# Designing a nanobody against the ascorbate-specific PTS system EIIA component

The target is the ascorbate-specific PTS system EIIA component from Bacillota.

Target sequence: MKEVISINNIKVNVNVKDWREAIEAAGNILLQNGNIKKKYIDDMVKAVVSMGPYMVITPGFALAHAKPSSDVLENSVSLITLKNPVKFGSINDPVNVVLCIACVDNISHINVLKAVAEKLMIEEMIAKIALCQSVEEVYSLING

Starting nanobody, numbered sequentially along the chain: EVQLVESGGGLVQAGGSLRLSCVASGIDSVMLVMAWYRQPPGNERDWVATIGVVNTEYADSVKGRFTVSRDNAKNTLYLQMNSLEPEDTATYYCWDNMLFIWGQGTLVTVSS

Co-folded model of the target and the binder:
């Protein structure tokens, strides 16, 4: 089975002040690994500002992403869990799990969205991930 | 490639009803967060309603009159518009928030 997310792209119990920092924290994992340029993170933040907090797709879960662009160097996914949940302004607030998707093109984007939906839109999966105390626990839940 | 195609617009008298459809082609079952927007003549595009995985939200101006729904088996988003007013006159657009794509729009004209 191909893994949905690399263990190196998972962090748990991350401290952030607000939703902008949450998106930045998830995006910085991909930035530090060379998967994206910083502008991709800025584009994700702009999406919330301009279109509203609709990346918060289920209670507690934000799917941070922007349109595929040349600022994405390699298809990649990161996930963080938050020590203290944050509010995006969504009816699905507060958020304690943020998954970031970065894709080089629309075909990859669709395929990654399908993979994420298959694994994470299962009943109670987000709640289980939020309770994990280690990266290994999260990895096993998503990829198992 | 994925396309959104709206239909169901037309001319209706105030107090009437219309149902708009938005069909997504090229993707099975990936309609996670969808929205309706409208652009009144000579104005900017305004948010109307959003339907997510578990929740639905409406602009204050349409609450109680408009209902968004979807049929995932048909990859179709609907907007039921009741008690239409002349101020609802606009081109209505479907938006996929996960893919960042717009439909081409369907014109609704509400006459007094």

All structures and binding effects here are computed predictions, not laboratory measurements.

## V33→I + F100→L

In the starting nanobody, our first reference, V33 in CDR1 touches target I57, and F100 in CDR3 lies against target H65, A66 and K67. What happens when the valine grows and the ring becomes leucine?

Result: The variant ranks worse. I33 still touches target I57, while L100 trades target H65 for Y54 and adds a backbone hydrogen bond to K67. A flat ring may suit H65 better, though either substitution could contribute.

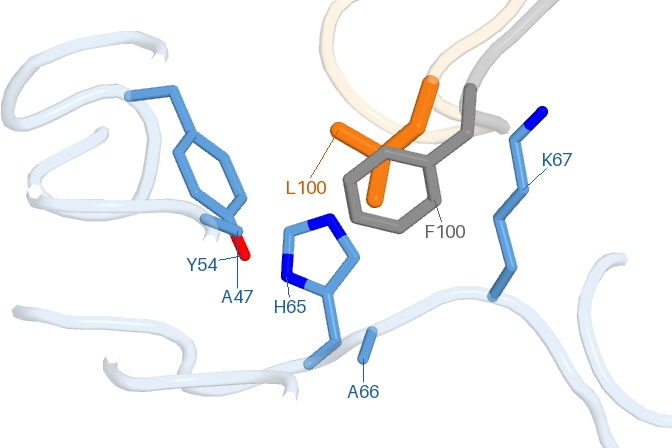
F100→L, old side chain in gray and new in orange, with target Y54, H65, A66 and K67 in blue. Dashes in these pictures mark polar contacts in a single prediction; the text counts only contacts that most of the models share.

## F100→N

Can a small polar amide replace the ring against target H65, A66 and K67?

Result: Predicted affinity falls sharply. No reliable bound arrangement emerges, suggesting that the interface depends on a large nonpolar surface here.

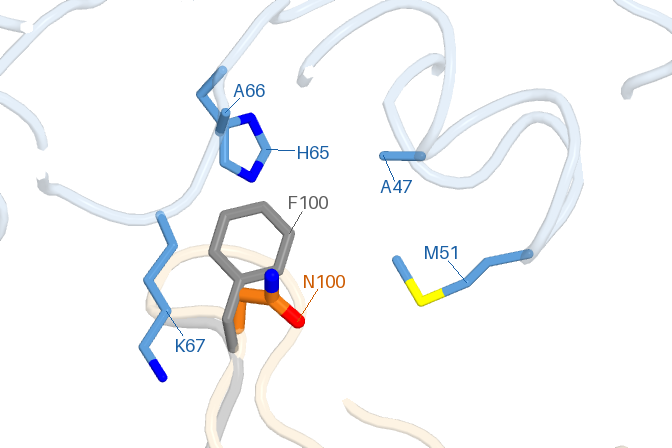
F100→N with target H65, A66 and K67.

## E57→G

Binder E57 in CDR2 rests on target I91. What does removing its side chain do?

Result: The substitution is predicted to be deleterious. G57 makes no lasting contact. Glutamate's methylene groups probably supply useful packing, and glycine may also loosen the backbone.

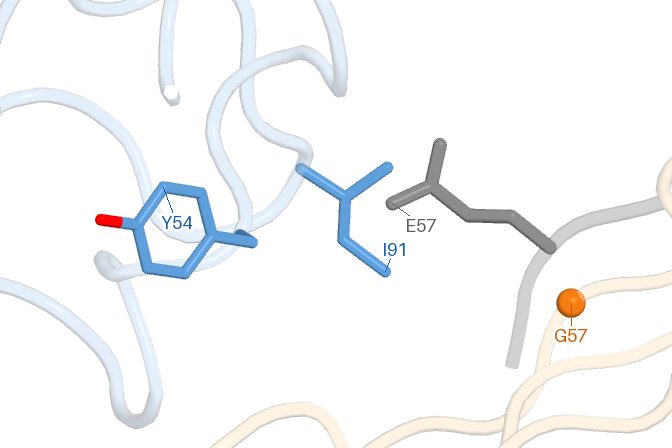
E57→G with target Y54 and I91.

## V33→I + F100→Y

Suppose binder V33, beside target I57, again becomes isoleucine, while the ring against target H65, A66 and K67 gains a hydroxyl. What follows?

Result: The pair is predicted to be neutral, and the reference stays. Y100 keeps the ring's contacts, reaches target A47 and hydrogen-bonds to the H65 backbone, while I33 adds target Y54. Only position 100 distinguishes this from the leucine variant, which points to a preference for the ring.

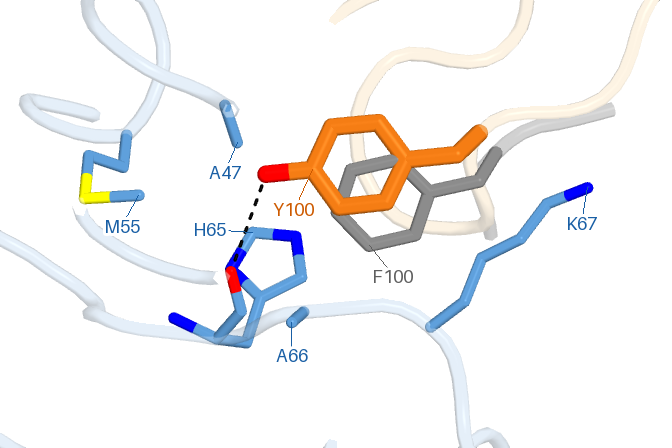
F100→Y with target A47, H65, A66 and K67.

## M98→T + F100→I

In CDR3, M98 touches target I57, H65 and L113, with backbone hydrogen bonds to H65 and H109; F100 also covers H65. How do two β-branched residues compare?

Result: This is expected to be a weaker binder. I100 retains the ring's partners, but T98 loses target I57 and H65, perhaps because it lacks methionine's reach.

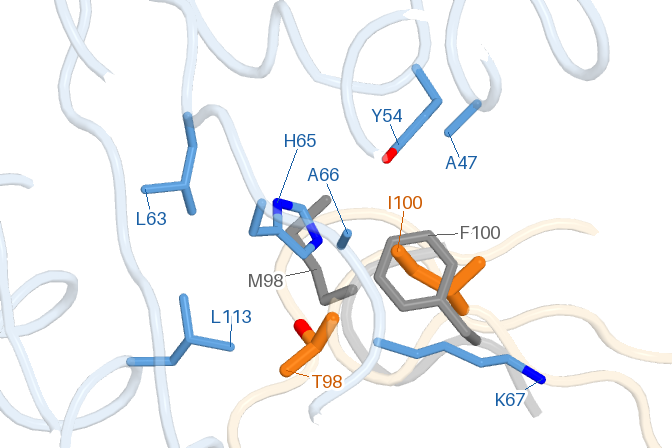
M98→T + F100→I with target H65, A66, K67 and L113.

## N55→V

Binder N55 in CDR2 touches target I91 and hydrogen-bonds to N92. How does nonpolar valine fare there?

Result: Predicted affinity falls. V55 still meets target I91 but cannot form the hydrogen bond, the likely cost.

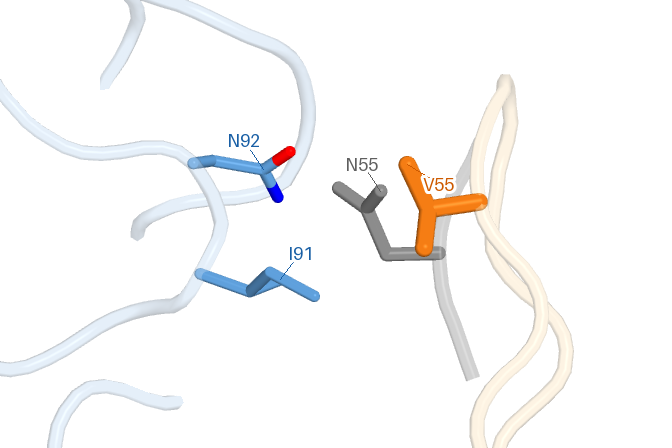
N55→V with target I91 and N92.

## V30→T + E57→W

V30 in CDR1 leans on target K114, and binder E57 on target I91. What if the first turns polar and the second bulky?

Result: The variant ranks far worse. Neither new residue holds a steady contact. Threonine may suit lysine's hydrocarbon stem poorly, and tryptophan may not fit beside target I91.

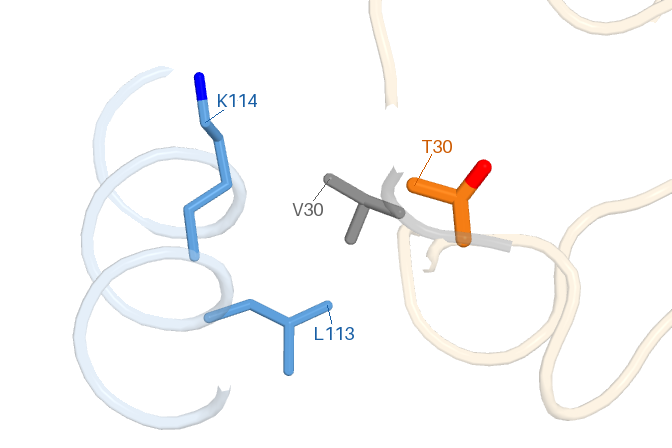
V30→T with target L113 and K114.

## M31→P + N97→P

M31 in CDR1 has no steady target partner, while N97 in CDR3 makes a backbone hydrogen bond to target H65. What does a proline in each loop do?

Result: Predicted affinity rises, and this variant becomes the reference. P31 stays off the target, and P97 exchanges the hydrogen bond for packing against target Y54. That tyrosine also gains contact with binder W95 and a hydrogen bond from framework Y37, although binder V30 leaves target K114. The prolines may stiffen the loops in a useful shape, but their contributions cannot be separated.

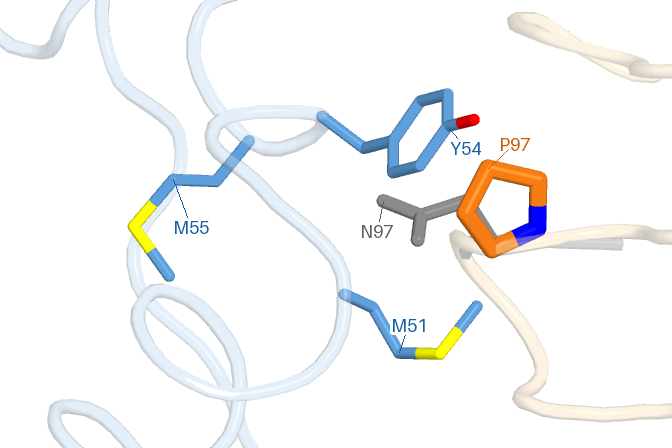
N97→P with target M51, Y54 and M55.

## S29→P + P97→T

S29 in CDR1 makes no lasting contact, and binder P97 now sits on target Y54. What comes of adding one proline and replacing another with threonine?

Result: The combination is predicted to be deleterious. P29 only grazes target K114, and T97 only brushes target Y54 and H65. Binder Y37, T50 and W95 all lose their interactions with that tyrosine, suggesting that P97 helps organize the cluster.

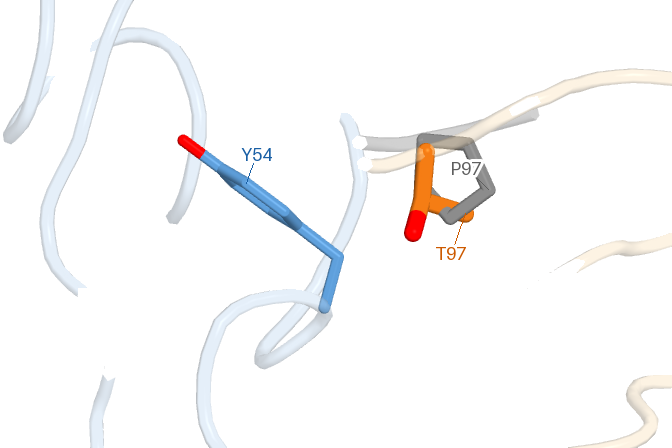
P97→T with target Y54.

## P97→F + F100→H

Binder P97 touches target Y54, and F100 spans target H65, A66 and K67. How do phenylalanine and histidine serve in their places?

Result: The variant ranks worse. F97 reaches target M51 and Y54, but H100 keeps only target K67, and binder Y37 loses its hydrogen bond. Histidine's smaller, more polar ring may be a poor replacement.

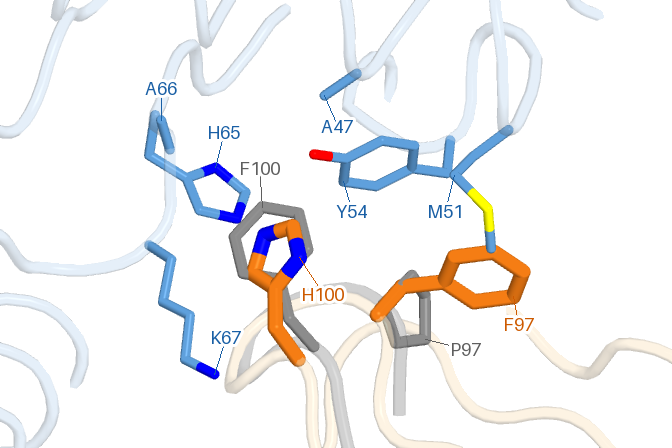
P97→F + F100→H with target M51, Y54, H65 and K67.

## W95→I + P97→E

W95 in CDR3 covers target M51 and shares target Y54 with P97. What if the tryptophan shrinks and the proline becomes an acid?

Result: Predicted affinity falls. E97 touches both target residues, but I95 hardly reaches M51, and binder Y37 and T50 lose their hold on Y54. A charge probably compensates poorly for two rings on this largely nonpolar patch.

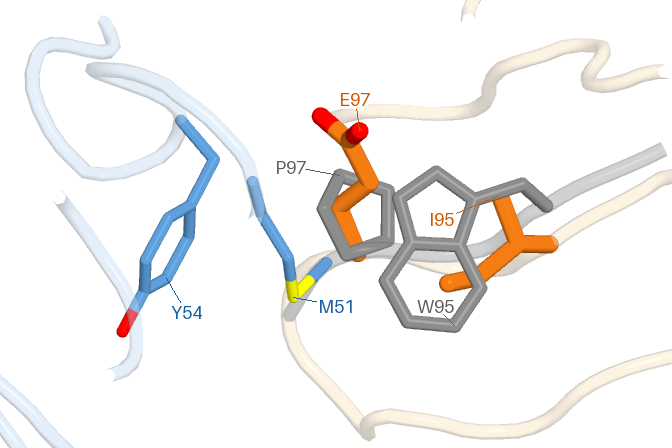
W95→I + P97→E with target M51 and Y54.

## D28→Y + F100→W

D28 in CDR1 grazes target K114, while binder F100 lies on target H65, A66 and K67. What does more aromatic bulk at both sites bring?

Result: A weaker binder is expected. Y28 has no steady partner, and W100 shifts to target A47, Y54 and K67. Binder M98 loses its hydrogen bond to target H65, as does Y37 to target Y54, so the larger ring may displace its neighbours.

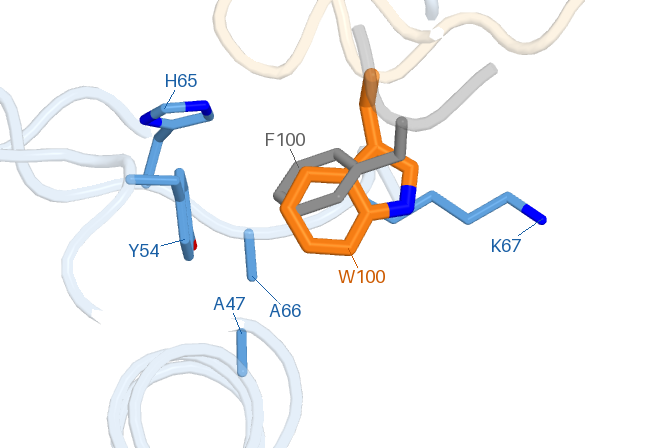
F100→W with target A47, Y54, H65 and K67.

## V54→R + F100→H

Binder V54 in CDR2 touches target P59. What happens with arginine there, plus histidine for the ring against target H65, A66 and K67?

Result: Predicted affinity falls steeply. R54 keeps target P59 and forms a salt bridge with E123, and H100 hydrogen-bonds to target H65. Binder Y37 and T50 again lose their interactions with target Y54. The new polar bonds may not repay that loss and the cost of shedding water.

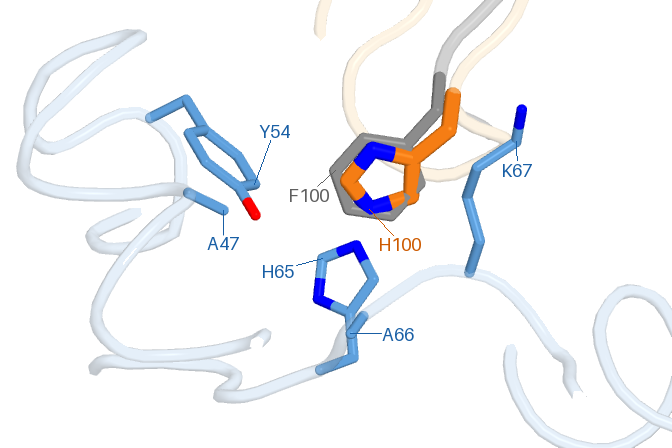
F100→H with target Y54, H65, A66 and K67.

## V33→I + T50→P

Binder V33 meets target I57, and T50 in CDR2 meets target Y54. How do isoleucine and proline perform here?

Result: The variant ranks far worse, and no dependable complex is modelled. Since I33 appeared earlier in a neutral variant, suspicion falls on P50, which lacks a backbone NH and could disrupt its β-strand.

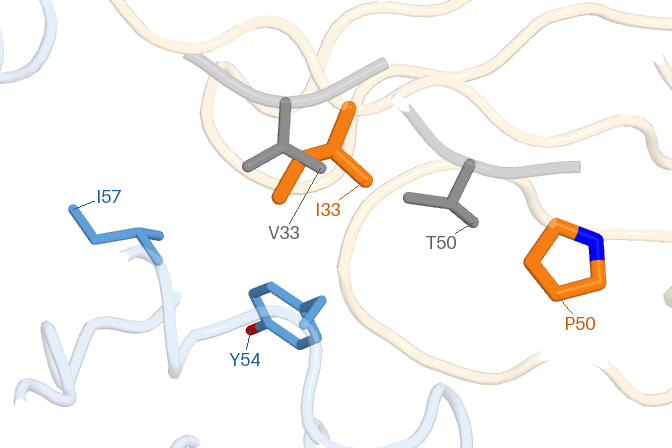
V33→I + T50→P with target Y54 and I57.

## I27→E

In the reference, I27 in CDR1 only brushes target I110. What does a negative charge do here?

Result: The substitution is predicted to be beneficial and joins the reference. E27 has no steady contact itself, but binder V30 now meets target L113 and K114, and V33 gains target Y54. The effect looks indirect: a glutamate that prefers water may let the loop settle differently.

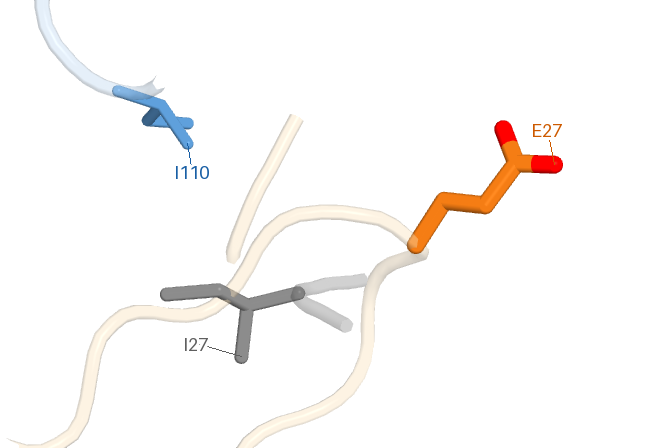
I27→E with target I110.

## L32→R + L99→S

L32 in CDR1 lightly touches target A117 and M121, and L99 in CDR3 skims target H109, I110 and L113. Can both become polar?

Result: The pair is predicted to be strongly deleterious. R32 grazes only target M121, and S99 only target H109. Binder P97 and M98 gain contacts, but V30 and V33 lose those just acquired. One or both leucines may support the loops' shape.

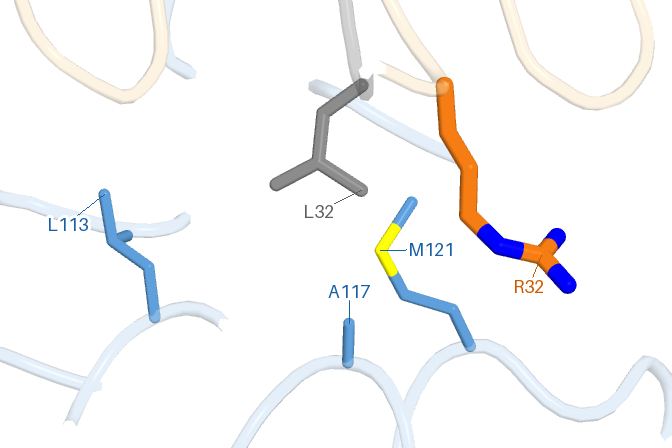
L32→R with target L113, A117 and M121.

## S29→F + M34→Q

Neither S29 nor M34, both in CDR1, steadily touches the target. Do phenylalanine and glutamine make a difference?

Result: The variant ranks better and becomes the reference. Neither new residue makes a lasting contact. Binder P97 gains a backbone hydrogen bond to target H65, while V30 loses target L113. These shifts do not clearly explain the outcome.

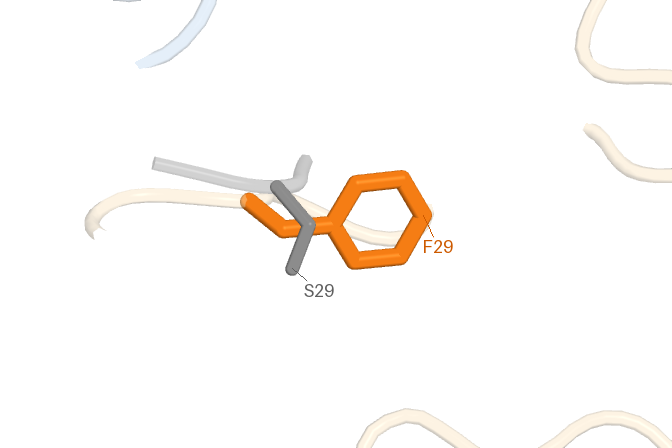
S29→F, with no target residue close enough to be drawn.

## What the target wants from a binder

The best design carries I27→E + S29→F + M31→P + M34→Q + N97→P and ranks far better than the start.

Final sequence: EVQLVESGGGLVQAGGSLRLSCVASGEDFVPLVQAWYRQPPGNERDWVATIGVVNTEYADSVKGRFTVSRDNAKNTLYLQMNSLEPEDTATYYCWDPMLFIWGQGTLVTVSS

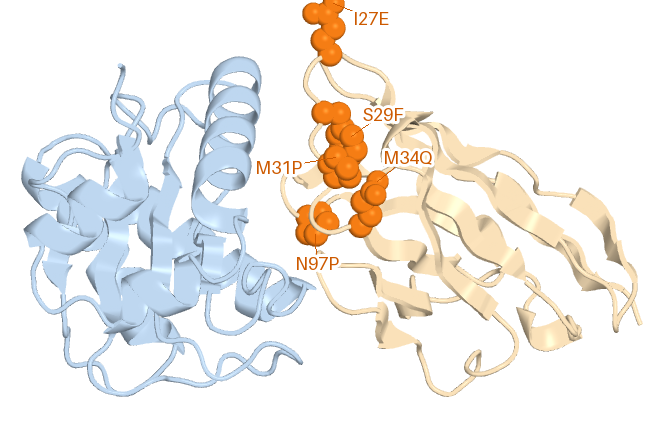
The final complex, with the target pale blue, the binder pale orange and side chains that differ from the start as orange spheres.

The predictions favor surrounding target M51 and Y54 with rings: binder Y37, W95, P97 and W102, supported by V33, A35 and T50. Losing the hydrogen bond from Y37 repeatedly accompanies a worse ranking.

Around target H65, they favor a long, flexible methionine at binder position 98 and phenylalanine at 100, where tyrosine appears tolerable. Beside target I91 and N92, they favor keeping binder N55 for its hydrogen bond and E57 for its packing. In CDR1, they prefer glutamate to isoleucine at 27, and the final model engages target K114 through binder V30 and a salt bridge from D28. Four of the five retained substitutions make no steady contact, so loop shape probably matters too.

The predictions argue against asparagine at binder position 100, valine at 55 and glycine at 57. With less certainty, because the substitutions came in pairs, they also disfavor aliphatic residues, histidine or tryptophan at 100, proline at 50, replacing P97, and making L32 and L99 polar.